A surface rich in lysine and arginine poses a chemical problem for a binder: the charged tips need water or polar partners, while the hydrocarbon stems and nearby nonpolar side chains offer surface to bury. This site, on a GIY-YIG nuclease family protein from Vibrionaceae, mixes such basic residues with aromatic rings, a methionine and the hydrogen-bonding groups of its strands.

Target sequence: MSLVAQTLLHASVADEKVDVSDVNVSDAIWSVYLIRDVRQRLYCGVTTNVARRFAEHQQGKIGAKALKGQGPLMLAWHQPIGDKRLAMQLEYRIKQLKKSQKEALVAKQCLLTDFANCRQLMSAAASG

Starting minibinder, 84 residues: QNLNDPDIFKDKEYLQNMLKHQLDNLGIGSEEQREEVKKKIDEAKSPEEILEIAEKVLEENKDEPNYEEAKDILEFLKEEVRKQ

The two are predicted to dock like this:
Amino acid sequence: MSLVAQTLLHASVADEKVDVSDVNVSDAIWSVYLIRDVRQRLYCGVTTNVARRFAEHQQGKIGAKALKGQGPLMLAWHQPIGDKRLAMQLEYRIKQLKKSQKEALVAKQCLLTDFANCRQLMSAAASG
Amino acid sequence: QNLNDPDIFKDKEYLQNMLKHQLDNLGIGSEEQREEVKKKIDEAKSPEEILEIAEKVLEENKDEPNYEEAKDILEFLKEEVRKQ
Repeated sequence: MSLVAQTLLHASVADEKVDVSDVNVSDAIWSVYLIRDVRQRLYCGVTTNVARRFAEHQQGKIGAKALKGQGPLMLAWHQPIGDKRLAMQLEYRIKQLKKSQKEALVAKQCLLTDFANCRQLMSAAASG
Repeated sequence: QNLNDPDIFKDKEYLQNMLKHQLDNLGIGSEEQREEVKKKIDEAKSPEEILEIAEKVLEENKDEPNYEEAKDILEFLKEEVRKQ
């Protein structure tokens, strides 16, 4: 099974629910994401277009330094956030999570709101 | 650090770390240029100087496919740093 098929398997569980027309550049919706590398490390980033940015990381030329030469890559998890301030703050907190906590997000065993510091950020943003 | 702090983006260390990460995350500049810019960011003495460095590298790369994302982030940060 190719990396593309593994990526599509994860996306296909959400494919019936994830509509790419809901996330587009003109709406300035920022998403956070986790990319898994060949060594099973999880890289966290933000973007307005997850599919495009993941493809760019796979190609290597304009991808993140940490991901160069670390293929095959997998888009293990992503979530639309909306606001760029909140997305960047969540990215920072997600990068600081333990490997097991990031794996729990990937496996859908927890939500961002299960981590107190992410919950606090998301609650503050909703009330403001 | 308290990420609920409305002034978090004025913190020099936070801004340094965040912008060095975003240089790679958003894909701005060549690998060699990014390493040079990261060194300049590390040597900066103020949030304003960090933003000046970031603005220069962005202007040098305005034909990059991720320019608009990076500019959006930079303009947001300029507002946050200048906010009274």

Every complex described here is a computed model, and every binding outcome is a prediction drawn from such models. Each design is made from the reference, the best design so far, and compared with it.

## Design 1: N66W and F76Q

Together, N66W and F76Q are strongly disfavored by the calculation. In the reference, binder loop residue N66 hydrogen-bonds to target R52 and E56, while F76 in helix 4 lies against target K84, R85 and M88. Tryptophan cannot reproduce an amide's bonding pattern, and glutamine offers less nonpolar surface than phenylalanine. Either could matter, but the variant cannot be placed reliably. The starting design remains the reference.

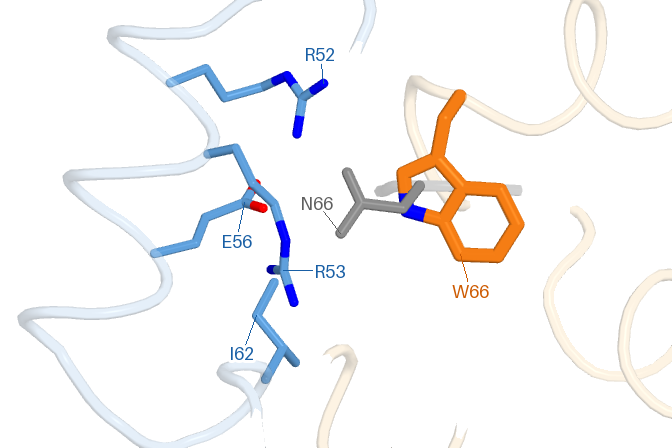
N66W is overlaid on the reference pose near target R52, R53, E56 and I62, with the old side chain gray, the new one orange and target residues blue. These views use one predicted model apiece and draw its polar contacts as dashes; the discussion ignores those that don't recur across predictions.

## Design 2: D24I and E35N

D24I with E35N gives a large predicted loss. D24 in binder helix 1 touches target A64 and hydrogen-bonds through its backbone to target R53; E35 in helix 2 forms a salt bridge with target K65. A beta-branched isoleucine might disturb the backbone at position 24, although the new pose is too uncertain to show this.

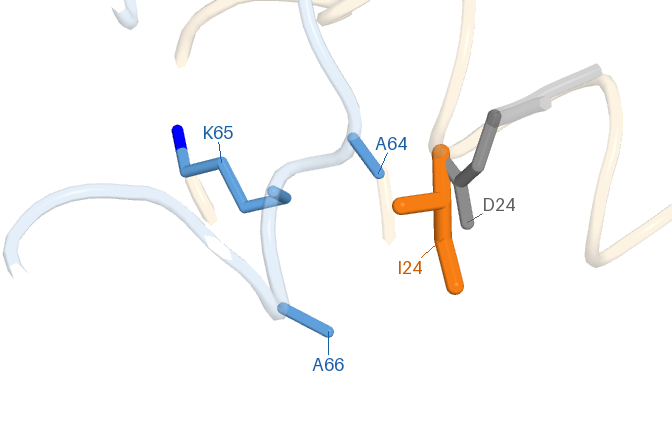
D24I is shown beside target A64, K65 and A66.

## Design 3: F9Y and E69W

The design carrying F9Y and E69W severely underperforms in silico. Binder loop residue F9 originally rests on target R85 and M88. E69 in helix 4 lies against target W30, hydrogen-bonds to T47 and T48, and pairs with R52. An indole cannot replace a carboxylate in that network, which is a plausible cause, though no dependable pose emerges and the added hydroxyl at position 9 may contribute.

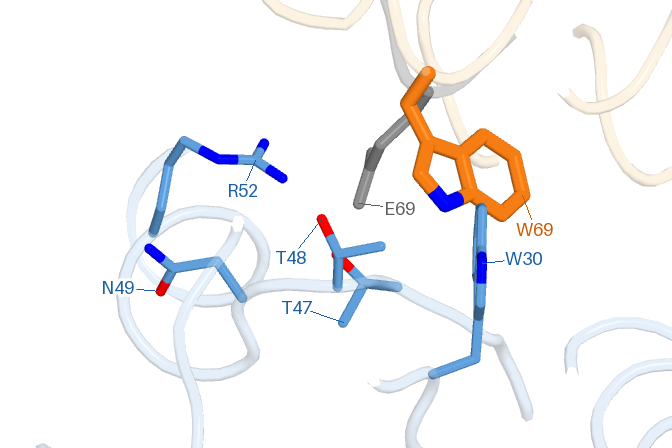
E69W is overlaid on the reference pose among target W30, T47, T48, N49 and R52.

## Design 4: N4I and F9N

Combining N4I and F9N is predicted to diminish binding. Binder N4 only grazes target Q120, L121 and A124, whereas F9 covers parts of target R85 and M88. Neither replacement holds a contact, and binder L3 leaves target Y92 and R93. Despite new contacts elsewhere, the pattern suggests a loosened N-terminal loop.

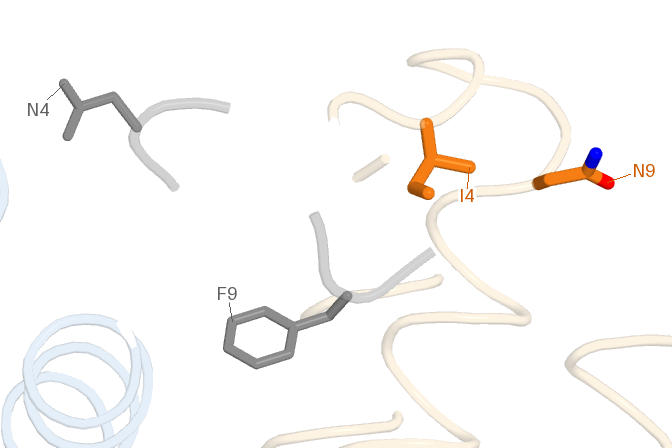
F9N and N4I are shown with the old binder overlaid on the new pose and no target residue close enough to draw.

## Design 5: E35K and D72Y

With E35K and D72Y, the binder is far inferior by the score. Both substitutions remove salt bridges, from binder E35 to target K65 and from binder D72 to target K84. D72, in helix 4, also hydrogen-bonds to target W30. The binding geometry is unresolved, but a more positive binder probably suits this basic surface poorly.

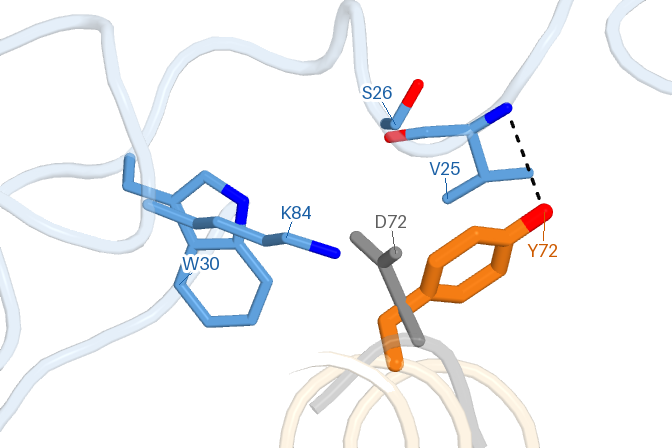
D72Y is shown with target V25, S26, W30 and K84.

## Design 6: K38Q and F76W

K38Q and F76W produce a large predicted loss. Position 38 in binder helix 2 makes no lasting contact in either form, and W76 meets the same target residues as F76. However, binder E80 loses its salt bridge to target R85, and binder D24 trades its hydrogen bond with target R53 for one with the K65 backbone. The larger ring may shift the fit, although its effect is not isolated.

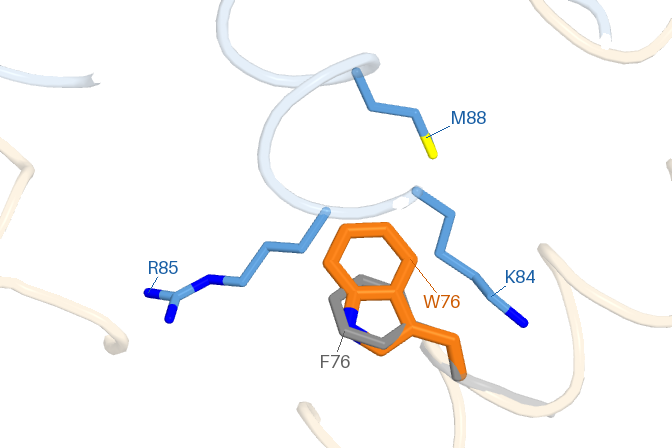
F76W is shown against target K84, R85 and M88.

## Design 7: E35K and E64L

The pair E35K and E64L is heavily disfavored by the calculation. Binder loop residue E64 only brushes target I62, while the lysine at position 35 puts a positive charge where the reference faces target K65. Repulsion and the removal of two acids are reasonable suspects, with no trustworthy pose to confirm them.

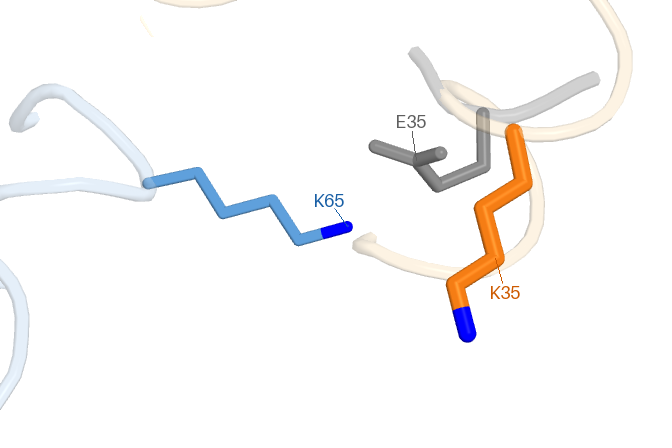
E35K is overlaid on the reference pose near target K65.

## Design 8: Y14W and E31D

Introducing Y14W and E31D is predicted to diminish binding sharply. In binder helix 1, tryptophan rests on target Y92 as tyrosine did. In helix 2, the shorter aspartate gives up marginal contacts with target K65 and K68. Elsewhere, contacts with target G45 and G63 disappear and one with C44 appears. These modest shifts do not readily explain so large a loss.

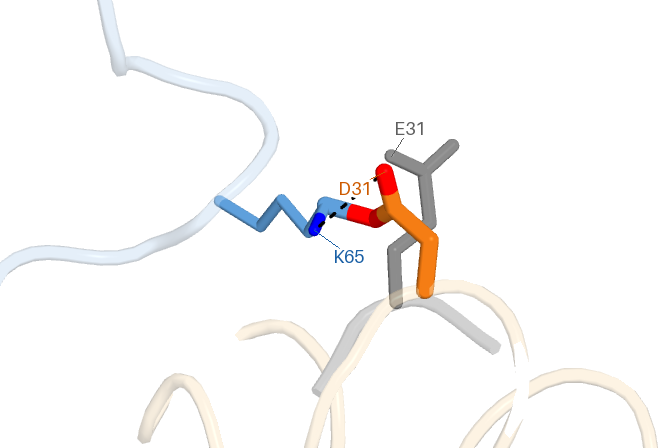
E31D is shown near target K65, with the old binder overlaid on the new pose.

## Design 9: L3E and I73R

L3E with I73R underperforms in silico by a wide margin. Binder loop residue L3 originally lies on target Y92 and R93, and I73 in helix 4 sits against target W30 and M88. Both substitutions put charge into packing positions. The variant has no well-defined placement, but stripping water from an arginine beside tryptophan and methionine is likely to be costly.

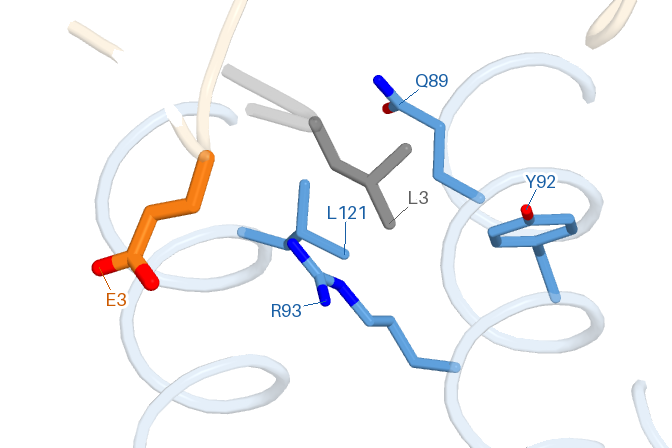
L3E is overlaid on the reference pose near target Q89, Y92, R93 and L121.

## Design 10: N4D and E69A

N4D and E69A leave the design far inferior by the score. Binder N4 is peripheral, whereas alanine at position 69 deletes the carboxylate that engages target T47, T48 and R52. No reliable complex results. Since both small and large replacements of E69 accompany large losses, the missing polar network is a likelier explanation than crowding alone.

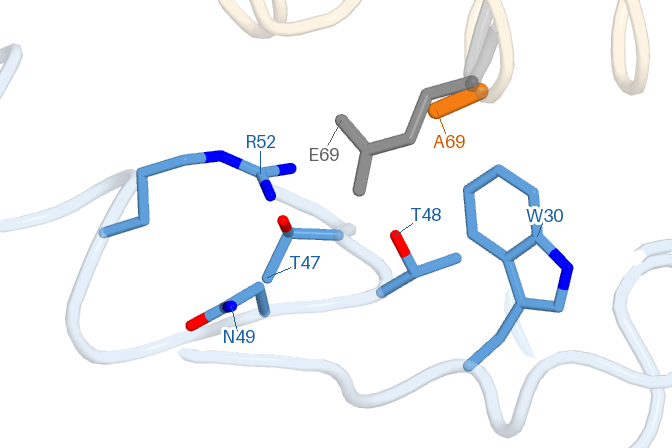
E69A is shown among target W30, T47, T48, N49 and R52.

## Design 11: N4V and I8H

N4V and I8H leave predicted binding essentially unchanged. Both binder loop residues only skim the target, I8 near target R85 and Q89, and neither replacement makes a persistent contact. Binder N66 also loses its hydrogen bonds to target R52 and E56, which suggests that those bonds contribute little. The substitutions are not carried forward.

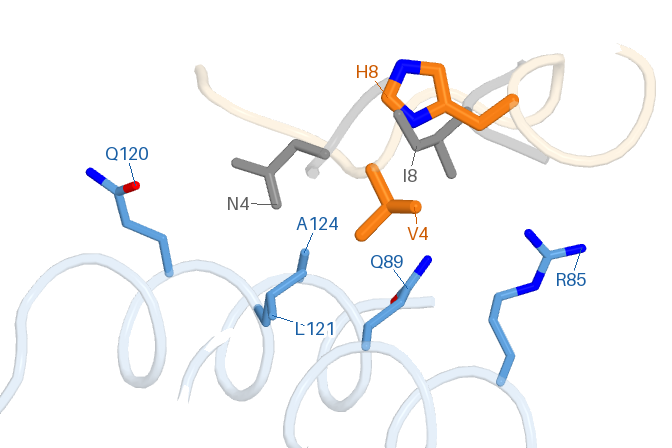
N4V and I8H are shown with target R85, Q89, Q120, L121 and A124.

## Design 12: D72R and F76M

D72R plus F76M brings a large predicted loss. In binder helix 4, arginine reverses the charge that paired with target K84, and flexible methionine replaces the ring lying across target K84, R85 and M88. Electrostatics and packing may both suffer, although the model settles on no credible arrangement.

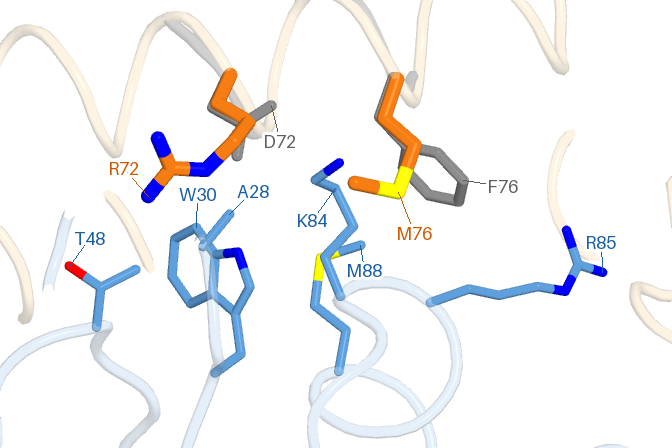
D72R and F76M are overlaid on the reference pose near target A28, W30, T48, K84, R85 and M88.

## Design 13: P6V and F9M

The combination of P6V and F9M is disfavored by the calculation. The binder loses the backbone hydrogen bond from P6 to target R85, along with the contacts of F9, and its L3 again leaves target Y92 and R93. Proline's rigidity and phenylalanine's flat ring may together help seat this loop.

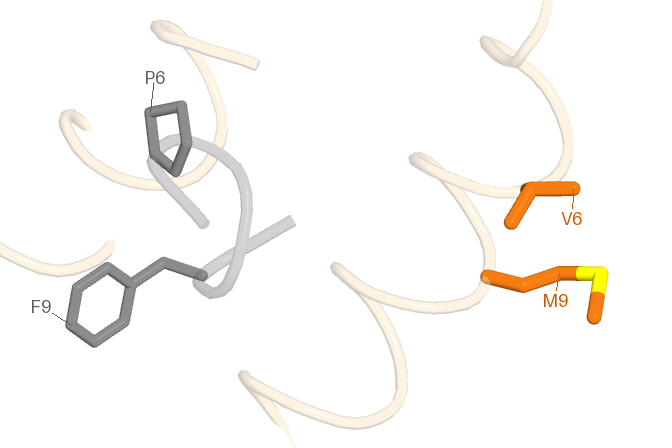
F9M and P6V are shown with the old binder overlaid on the new pose and no target residue within drawing range.

## Design 14: Y14N and E35I

Together, Y14N and E35I are predicted to boost binding. Both reduce direct contact: binder N14 scarcely reaches target Y92, and I35 gives up the salt bridge to target K65. Meanwhile, binder I8 settles on target Q89 and Y92 as L3 withdraws, binder M18 meets target M88, and binder K83 is no longer close to the like charge of target R85.

A smaller residue at position 14 may let its neighbors repack around target Y92, and an exposed salt bridge can be worth little in water. Neither substitution can be credited alone. Both are carried forward in the new reference.

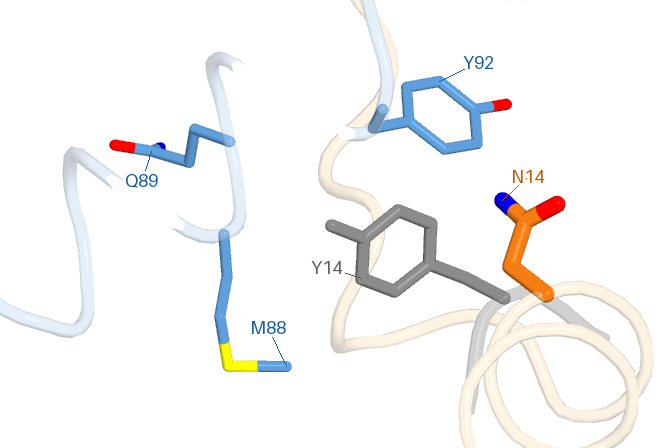
Y14N is shown beside target M88, Q89 and Y92.

## Design 15: L26M and I35E

L26M with the reversion I35E underperforms the new reference in silico. In binder helix 1, L26 touches target W30, whereas methionine contacts target V46. Binder E35 restores the salt bridge to target K65, but packing is lost at binder I8, F9 and M18, and K83 again approaches target R85. The recovered ion pair apparently does not compensate, and neither substitution is kept.

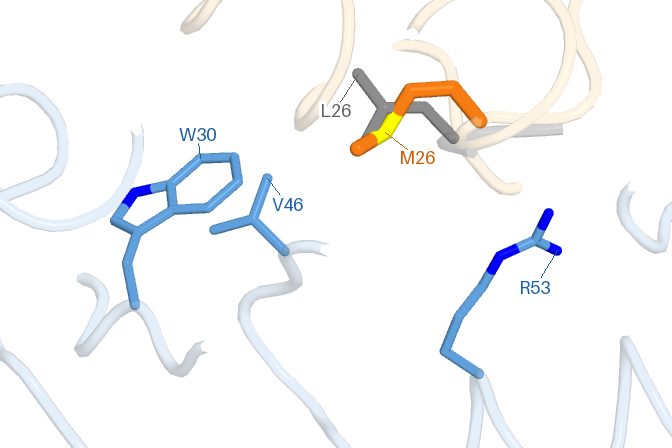
L26M is shown with target W30, V46 and R53.

## Design 16: M18F and I73M

M18F and I73M yield a predicted gain. Position 18 in binder helix 1 switches from target M88 to Y92, while position 73 keeps target M88 and releases W30 and K84. Binder F9 also moves from target R85 and M88 onto Y92. In helix 4, E75 gains a salt bridge to target K84, and F76 reaches target Q89.

An aromatic cluster around target Y92, with adaptable methionine covering M88, could explain the improvement, though the two contributions are not separated. This design becomes the reference.

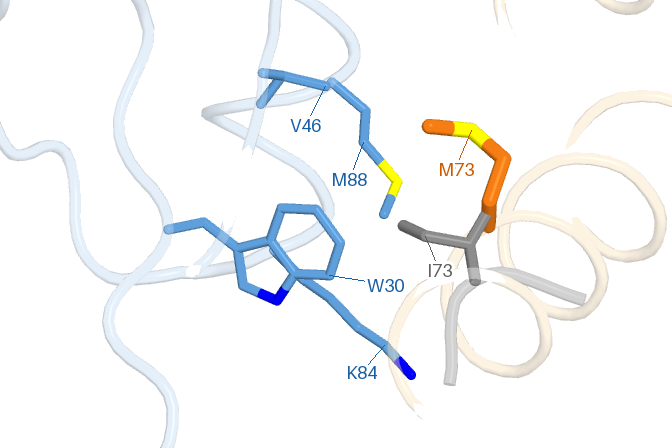
I73M is shown among target W30, V46, K84 and M88.

## Design 17: I8Q and F9M

The variant with I8Q and F9M is far inferior by the score. Both binder loop residues rest against target Y92 in the reference. Making one polar and removing the other's ring plausibly breaks up that cluster, although the new contacts cannot be assigned with confidence. The reference stands.

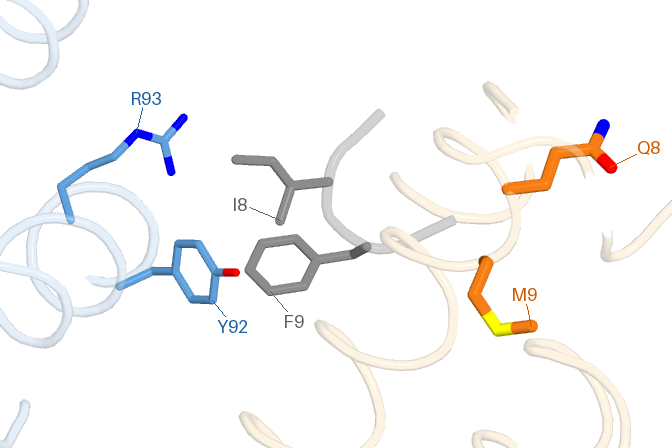
I8Q and F9M are overlaid on the reference pose near target Y92 and R93.

## Design 18: F18M and D72W

F18M with D72W is predicted to diminish binding greatly. The reversion takes the binder's F18 ring away from target Y92, while tryptophan replaces a compact acid that touches target W30 and pairs with K84. The pose is uncertain, but the result agrees with the other replacements of D72, each of which removes its negative charge.

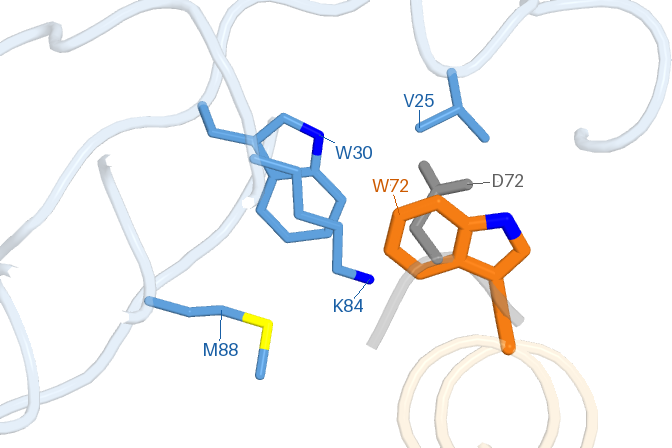
D72W is shown with target V25, W30, K84 and M88.

## The resulting binder

The best design overall is design 16, which carries Y14N, M18F, E35I and I73M. It far outperforms the starting design in silico, and its interface is modeled with confidence.

Final sequence: QNLNDPDIFKDKENLQNFLKHQLDNLGIGSEEQRIEVKKKIDEAKSPEEILEIAEKVLEENKDEPNYEEAKDMLEFLKEEVRKQ

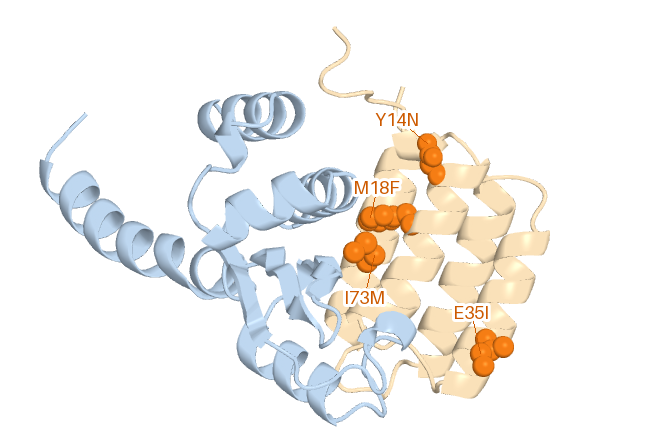
The whole final complex shows the target in pale blue and the binder in pale orange, with side chains that differ from the start as orange spheres.

## What the target asks of a binder

Because the substitutions come in pairs, preferences at single positions are inferences. The predictions favor acids along binder helix 4, especially E69 for target T47, T48 and R52, and D72 for target K84. Binder E75, E79 and E80 add further salt bridges. Among these acids, the favored packing residues are methionine at position 73 and phenylalanine at 76, both against target M88.

Around target Y92, the predictions favor a nonpolar cluster of binder I8, F9 and F18, with a small residue at position 14. Binder H21, Q22 and N25 supply hydrogen bonds to target E91, Y33 and the strand backbone, although no substitution tests them. The salt bridge from binder position 35 appears dispensable.

The calculations argue against removing the carboxylates at binder positions 69 and 72, placing positive charge at 35, 72 or 73, and exchanging the phenylalanines at 9 and 76, even for other aromatics. They favor a binder that covers the target's nonpolar patches with closely fitting side chains and meets the neighboring basic residues with acids.